# Mutating a nanobody against a Sphingomonas HxlR-type protein

How can a binder grip a surface where acidic and basic side chains lie among nonpolar ones? Covering nonpolar groups is usually favorable, but burying a charge without a partner is costly. This is the problem at a site formed by helices, loops and strands of an HTH hxlR-type domain-containing protein from Sphingomonas.

The target sequence is: MTISDDCAVTREDPLEKIEGRWTLQILLRLNAGEHRFSDLRSAIPRVSANILTDRLRTLERAGLVERRHLPPPHASHIYMLADLAAGLKPALDALSRWCAETRKAPLPARSTG

The starting nanobody is: QVQLVESGGGLVQAGGSLRLSCAVSGRTSSVRVVGWFRQAPGKEREFVAGIGALSGRTYVADSAKGRFTISRDNAKNSVYLQMDSLKPEDTALYYCAAIDSNNGPYRDVESYYDYWGQGTQVTVSS

The two are predicted to dock like this:
């Protein structure tokens, strides 16, 4: 979230808040429900812990993701879509449907081989 | 598989209270949300309240705010809907439903809730 050119938090293009490798994958997973950090790591196996941490912090500062610390015995952080992300859910739903259909498609650019 | 069994429905006078229970069993470690829906005759099914299985964060629909409270008992794998100040318009078949994180995000919106109970009838007389 830090803006290197300015000293203060400024309004940013909303699309910048969902840019970056892995950001859409994180949002799509959280759209289905809350996740632990390890759940997200398993669901996005190529993301490094440092990058996942950075993306989650960015999404949290952007108001799209909320983090909560779970008390013992399962003391860990859990992530969920924030209430302010409600406007984004229809778009995430549509993107999720597109991803599901694309993975099934037997069609032209992606052959079975 | 996750199984959901509702109980606690019945007939109650307007202004009265009921507590619905949803027993969650099976492979519950991947359940992330448990929610209550209701469907009155001739109407579409609508969301009532939901709770994060891990976080305990609650969401209550506008029509139920201030009157209904959702809670959970993780030791019993149960979710409760306490319904107070009941009105005849609350009459409906109430369903418990759950979202499973293992089914992934590439699904239709309506199928986000992977598991559904049989429903329990709530009838509020005036």

Numbering runs sequentially along each chain, not by an antibody scheme. All structures are predicted, and every binding outcome is computed from them rather than measured. Each variant is built on and compared with the current lead, initially the starting nanobody.

## p.Gly52Thr

Would you expect p.Gly52Thr to give a stronger or weaker binder?

Result: Much weaker, by prediction. The binder's CDR2 Gly52 only grazes target Glu34, and with threonine no reliable complex emerges. A branched side chain may not fit here, or the loop may need glycine's flexibility.

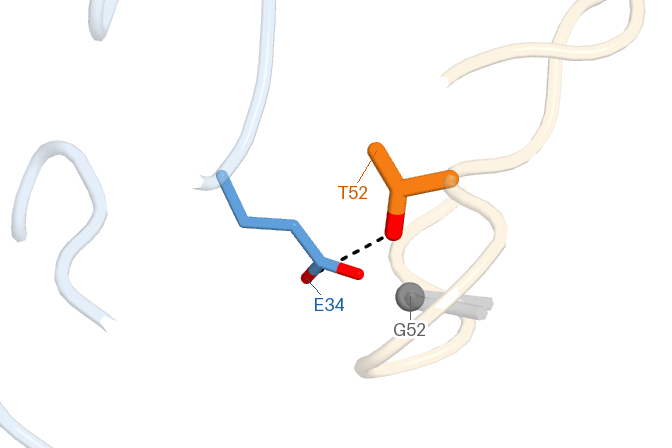
Close-up of p.Gly52Thr near target Glu34, with the old residue in gray, the new in orange and the target in blue. Here and below, any dashes link polar atoms that lie close in one sampled model; a bond that most other predictions lack is treated as absent in the text.

## p.Gly104Tyr + p.Tyr106Ile

True or false: relative to the current lead, p.Gly104Tyr + p.Tyr106Ile would favor binding.

Result: True, as modelled, and this becomes the current lead. In the binder's CDR3, Gly104 scarcely reaches target Arg29. Tyr104 nestles against target Gln25, Leu28, Arg29, Ser96 and Cys99, with a backbone hydrogen bond to Ser96.

The pose shifts, and binder position 106 trades target Cys99 and Arg103 for Asp93, Ser96 and Arg97. Broader coverage of the helices plausibly helps, though neither mutation can be credited alone.

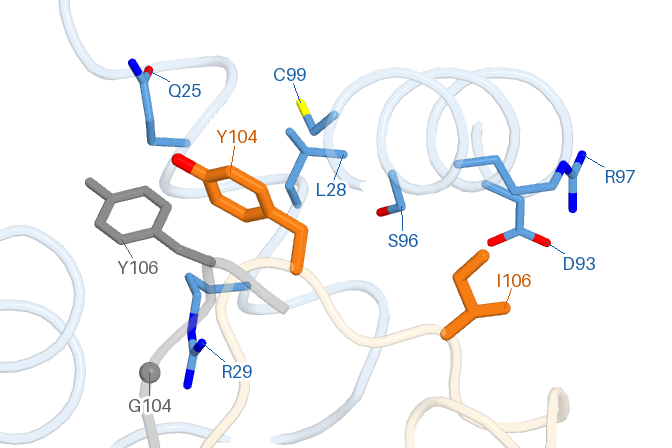
Close-up of p.Gly104Tyr + p.Tyr106Ile by target Leu28, Arg29, Asp93 and Ser96, with the old binder laid onto the new pose.

## p.Pro105Tyr

Does predicted binding get worse or better with p.Pro105Tyr?

Result: Far worse, most likely. The binder's CDR3 Pro105 rests against target Ala32, whereas the tyrosine variant has no dependable placement. The larger ring may crowd this spot, or the loop may rely on proline's rigidity.

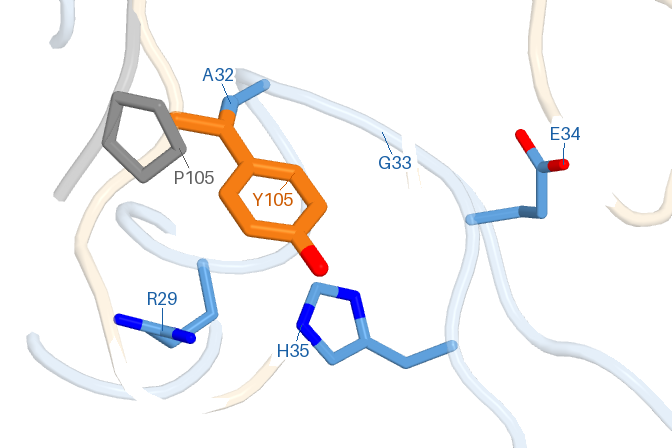
Close-up of p.Pro105Tyr near target Arg29, Ala32 and His35.

## p.Arg32Tyr + p.Ile106Arg

Would p.Arg32Tyr + p.Ile106Arg make the binder better?

Result: Probably not; predicted binding is worse. The binder's CDR1 Arg32 forms a salt bridge with target Asp39, though near the like charge of Arg29. Tyrosine instead hydrogen-bonds to target Arg29 and touches Ala32 and His35.

Binder Arg106 gains a salt bridge to target Asp93 but sits near positive Arg97, which isoleucine contacts without repulsion. That may offset the new bridge, although either mutation could be responsible.

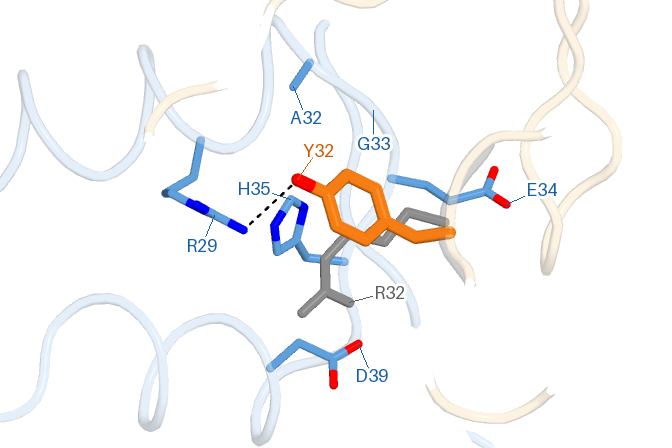
Close-up of p.Arg32Tyr near target Arg29, Ala32, His35 and Asp39.

## p.Arg107Tyr

With p.Arg107Tyr, would you call the binder stronger or weaker?

Result: Much weaker, in the prediction. The binder's CDR3 Arg107 hydrogen-bonds to the backbone of target Asn31 and lies along Ala32 and Lys89. Tyrosine leaves the binding mode uncertain, perhaps because a stiff ring cannot reproduce arginine's flexible reach.

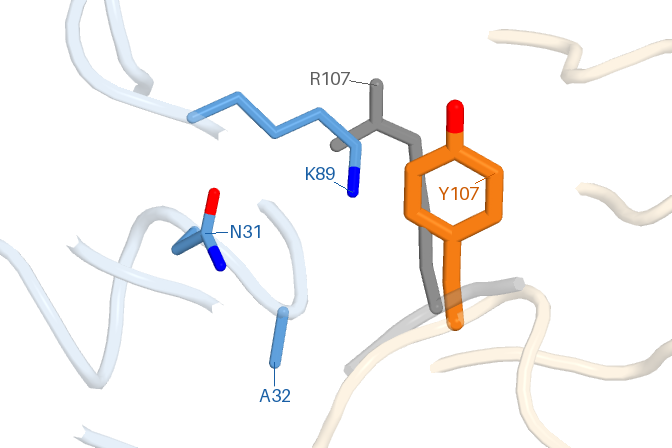
Close-up of p.Arg107Tyr near target Asn31, Ala32 and Lys89.

## p.Arg57Leu

True or false: p.Arg57Leu would favor binding over the current lead.

Result: False; it is predicted to disfavor binding. The binder's CDR2 Arg57 touches target Met80 and hydrogen-bonds to the Leu81 backbone. Leucine keeps the Met80 contact and adds Glu34, but its side chain cannot hydrogen-bond. This position seems to need a polar tip.

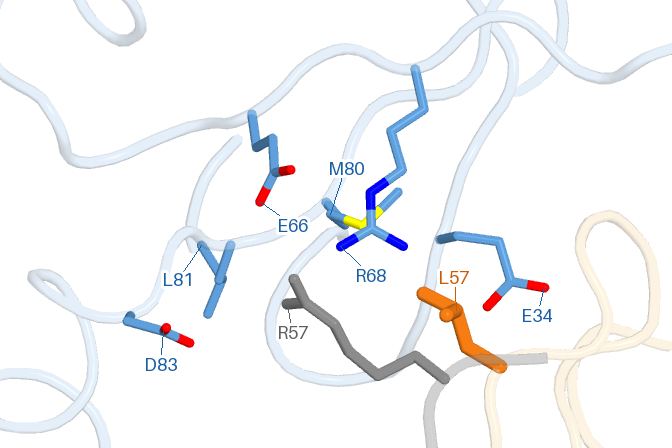
Close-up of p.Arg57Leu near target Glu34, Glu66, Met80 and Leu81.

## p.Pro105Leu

Is binding expected to get worse or better with p.Pro105Leu?

Result: Much worse, most likely. Leucine could in principle replace binder Pro105's nonpolar contact with target Ala32, yet no credible complex forms. Hydrophobicity alone appears insufficient.

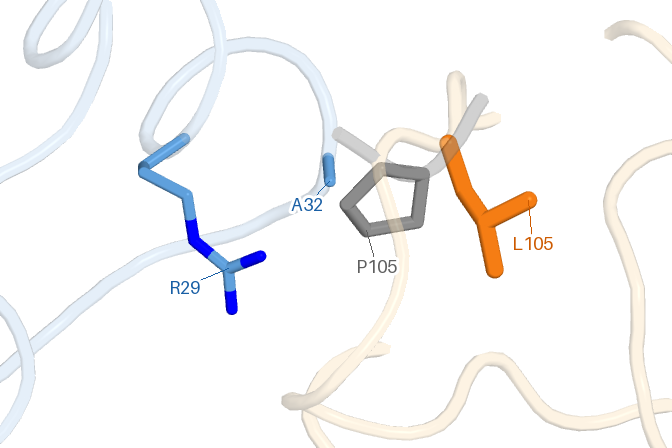
Close-up of p.Pro105Leu near target Arg29 and Ala32.

## p.Pro105Met + p.Asp108Ile

Would p.Pro105Met + p.Asp108Ile improve the binder?

Result: Probably not; it looks far worse in the model, with no settled pose. The variant removes both the binder's proline against target Ala32 and its Asp108, which pairs with target Lys89 while lying near negative Asp93. Other Pro105 replacements fare as badly alone, so the value of Asp108 remains unclear.

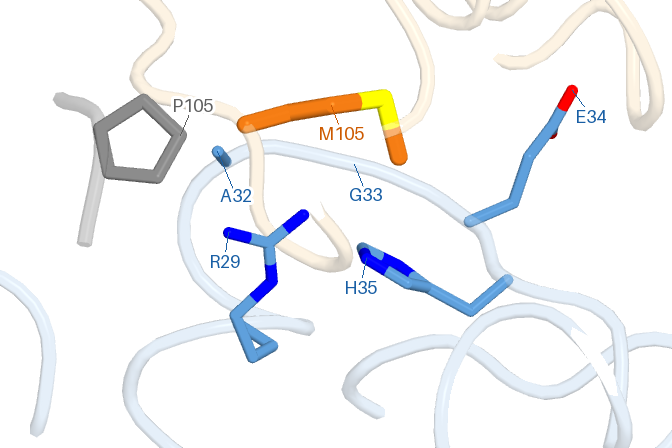
Close-up of p.Pro105Met near target Arg29 and Ala32, with the variant laid onto the earlier design's pose.

## p.Ala53Leu

Would p.Ala53Leu yield a stronger or weaker binder?

Result: Stronger, by prediction, and it becomes the current lead. The binder's CDR2 position 53 makes a backbone hydrogen bond to target Glu34 with either residue. Nearby, binder Ser55 gains a backbone hydrogen bond to target Arg68. Leucine may subtly reposition the loop, but its own contacts do not explain the gain.

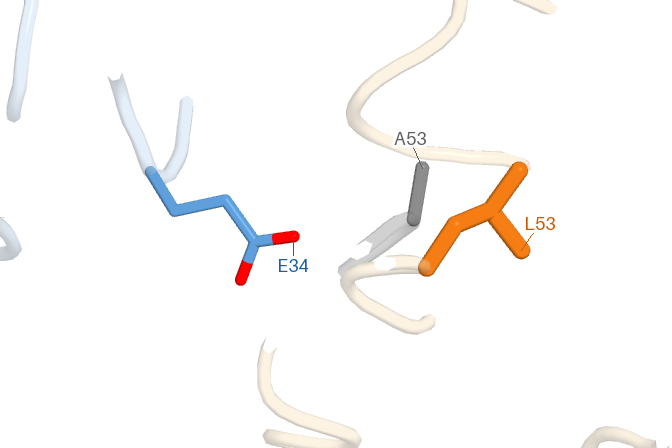
Close-up of p.Ala53Leu beside target Glu34.

## p.Tyr104Gly + p.Ile106Leu

True or false: against the current lead, p.Tyr104Gly + p.Ile106Leu would favor binding.

Result: False; computed binding falls sharply. Binder Gly104 merely brushes target Arg29 and Ala43. In a shifted pose, binder Leu106 leaves isoleucine's site for target Gln25, Leu28 and Arg29, part of the patch tyrosine vacates. Binder Pro105 loses target Ala32 and binder Arg107 loses its bond to target Asn31, suggesting that these CDR3 contacts depend on one another.

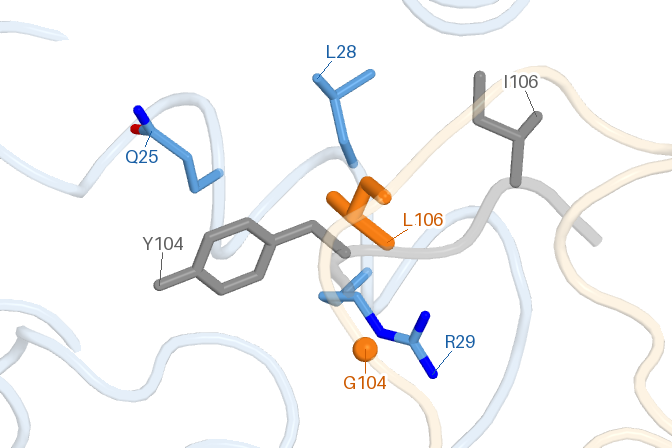
Close-up of p.Tyr104Gly + p.Ile106Leu by target Gln25, Leu28 and Arg29, with the old binder laid onto the new pose.

## p.Pro105Tyr with Leu53 present

Now that the binder carries Leu53, does predicted binding get worse or better with p.Pro105Tyr?

Result: Far worse, most likely. Replacing the binder's proline against target Ala32 again leaves no trustworthy pose, so the CDR2 change does not appear to relax this requirement.

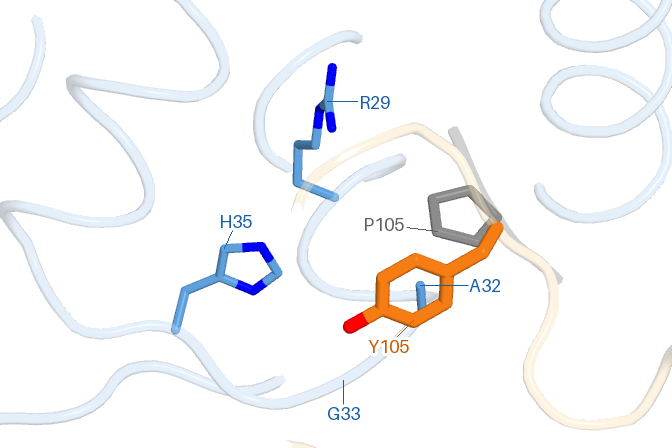
Close-up of p.Pro105Tyr near target Arg29, Ala32 and Gly33.

## p.Tyr104Glu + p.Ile106Phe

Would p.Tyr104Glu + p.Ile106Phe make a better binder?

Result: Probably not; modelled binding is worse. Binder Glu104 exchanges tyrosine's broad contact for a salt bridge with target Arg103, while binder Phe106 moves to target Leu28, Cys99 and Arg103. The pose shifts, and the binder loses its contact with target Ala32 through Pro105 and its salt bridge to target Lys89. The new contacts apparently do not repay these losses.

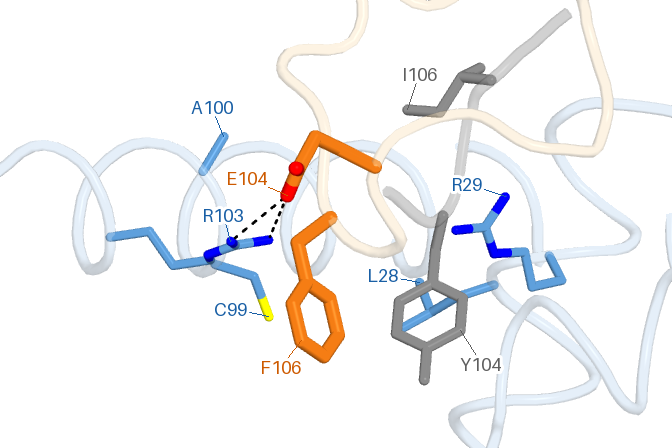
Close-up of p.Tyr104Glu + p.Ile106Phe by target Leu28, Cys99 and Arg103, with the old binder laid onto the new pose.

## p.Arg107Asn

Is the p.Arg107Asn variant a stronger or weaker binder?

Result: Much weaker, as computed. Binder Asn107 loses arginine's bond to target Asn31 and only skims target Ser96 and Ala100. As the pose moves, binder Tyr104 lets go of target Leu28 and Arg29. Asparagine is polar but probably too short to anchor the loop.

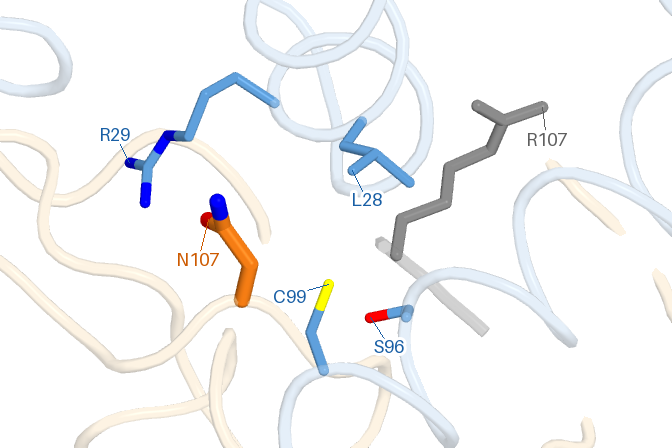
Close-up of p.Arg107Asn with target Leu28, Arg29, Ser96 and Cys99, showing the old binder laid onto the new pose.

## p.Ser55Asn

True or false: p.Ser55Asn would bind more favorably than the current lead.

Result: False; it is predicted to disfavor binding heavily. The binder's CDR2 Ser55 makes backbone hydrogen bonds to target Glu34 and Arg68, and its hydroxyl also bonds to Glu34. With asparagine the complex cannot be placed reliably, perhaps because the larger amide disrupts this close network.

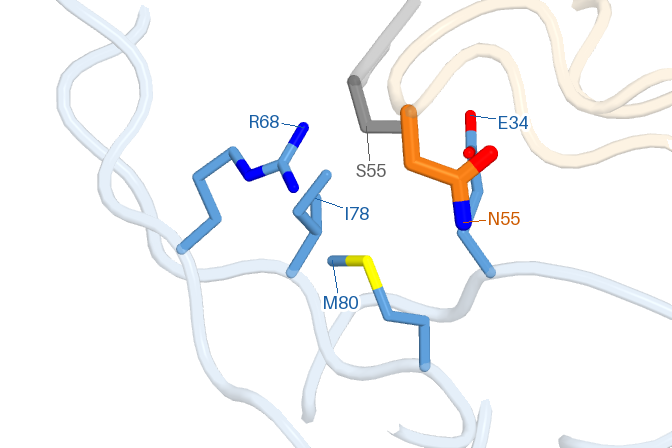
Close-up of p.Ser55Asn near target Glu34, Arg68 and Met80.

## p.Tyr104Pro

Would you expect binding to get worse or better with p.Tyr104Pro?

Result: Much worse, most likely, with no convincing pose predicted. Proline removes the binder's aromatic ring from the patch around target Leu28 and Cys99. It also restricts the backbone that bonds to target Ser96, and either effect could matter.

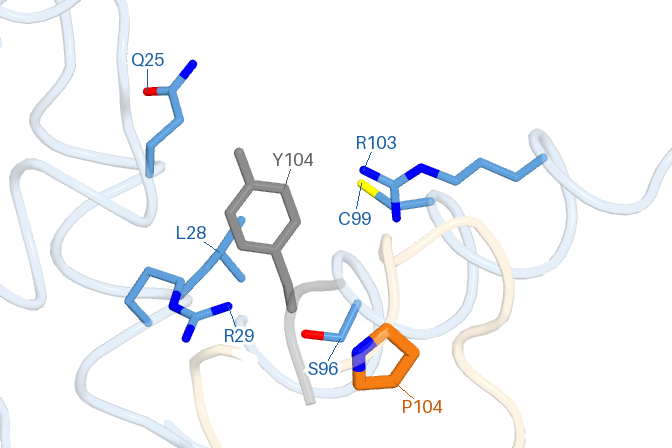
Close-up of p.Tyr104Pro near target Leu28, Ser96 and Cys99, with the variant laid onto the earlier design's pose.

## p.Arg32Gly

Would p.Arg32Gly make the binder better?

Result: Probably, yes; predicted binding improves and this becomes the current lead. Binder Arg32 bridges to target Asp39 but now lies near positive Arg36. Glycine gives up both interactions and bonds backbone to backbone with target Glu34.

Binder Ser30 gains a hydrogen bond to target Arg29 and touches Asp39, while binder Val31 meets target Ala32. Removing the long, charged side chain probably lets CDR1 settle closer.

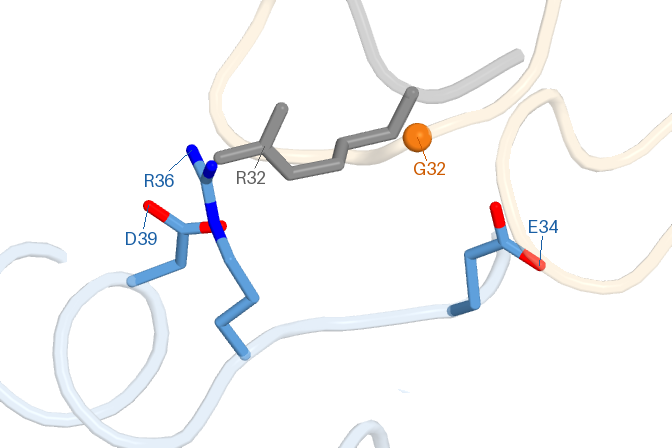
Close-up of p.Arg32Gly near target Glu34, Arg36 and Asp39.

## What does this target want from a binder?

The best design overall carries p.Arg32Gly + p.Ala53Leu + p.Gly104Tyr + p.Tyr106Ile. It has a confidently modelled interface and is predicted to bind far better than the starting nanobody.

Its sequence is: QVQLVESGGGLVQAGGSLRLSCAVSGRTSSVGVVGWFRQAPGKEREFVAGIGLLSGRTYVADSAKGRFTISRDNAKNSVYLQMDSLKPEDTALYYCAAIDSNNYPIRDVESYYDYWGQGTQVTVSS

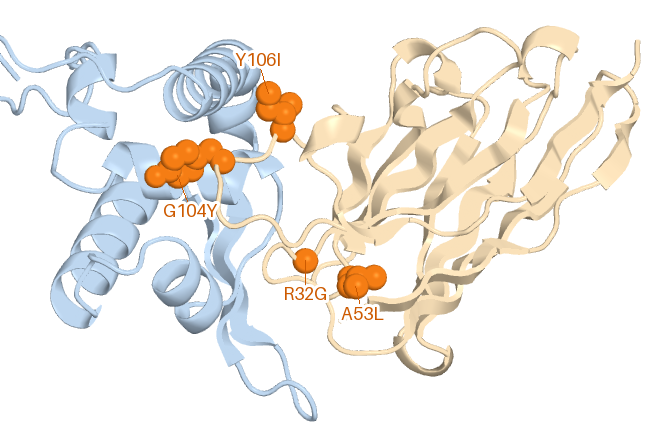
The whole final complex, with the target in pale blue, the binder in pale orange and side chains that differ from the start as orange spheres.

Against the target's helices, the predictions favor a CDR3 with broad, aromatic Tyr104 paired with nonpolar Ile106, rigid Pro105 between them, and long Arg107 reaching the backbone of target Asn31.

Around target Glu34, they favor backbone hydrogen bonds from binder positions 32 and 53 to 55, with glycine at 32 and 52, leucine at 53 and a small hydroxyl at 55. Binder Leu54 covers target Leu70 and Ile78, though it is untested by mutation, and binder Arg57 supplies a polar tip for the backbone of target Leu81.

The predictions disfavor enlarging binder positions 52, 55 or 105 and replacing Tyr104, Arg57 or Arg107 with the residues tried. They also caution against adding charges just to make salt bridges, since on this mixed surface a like charge often lies beside the opposite one.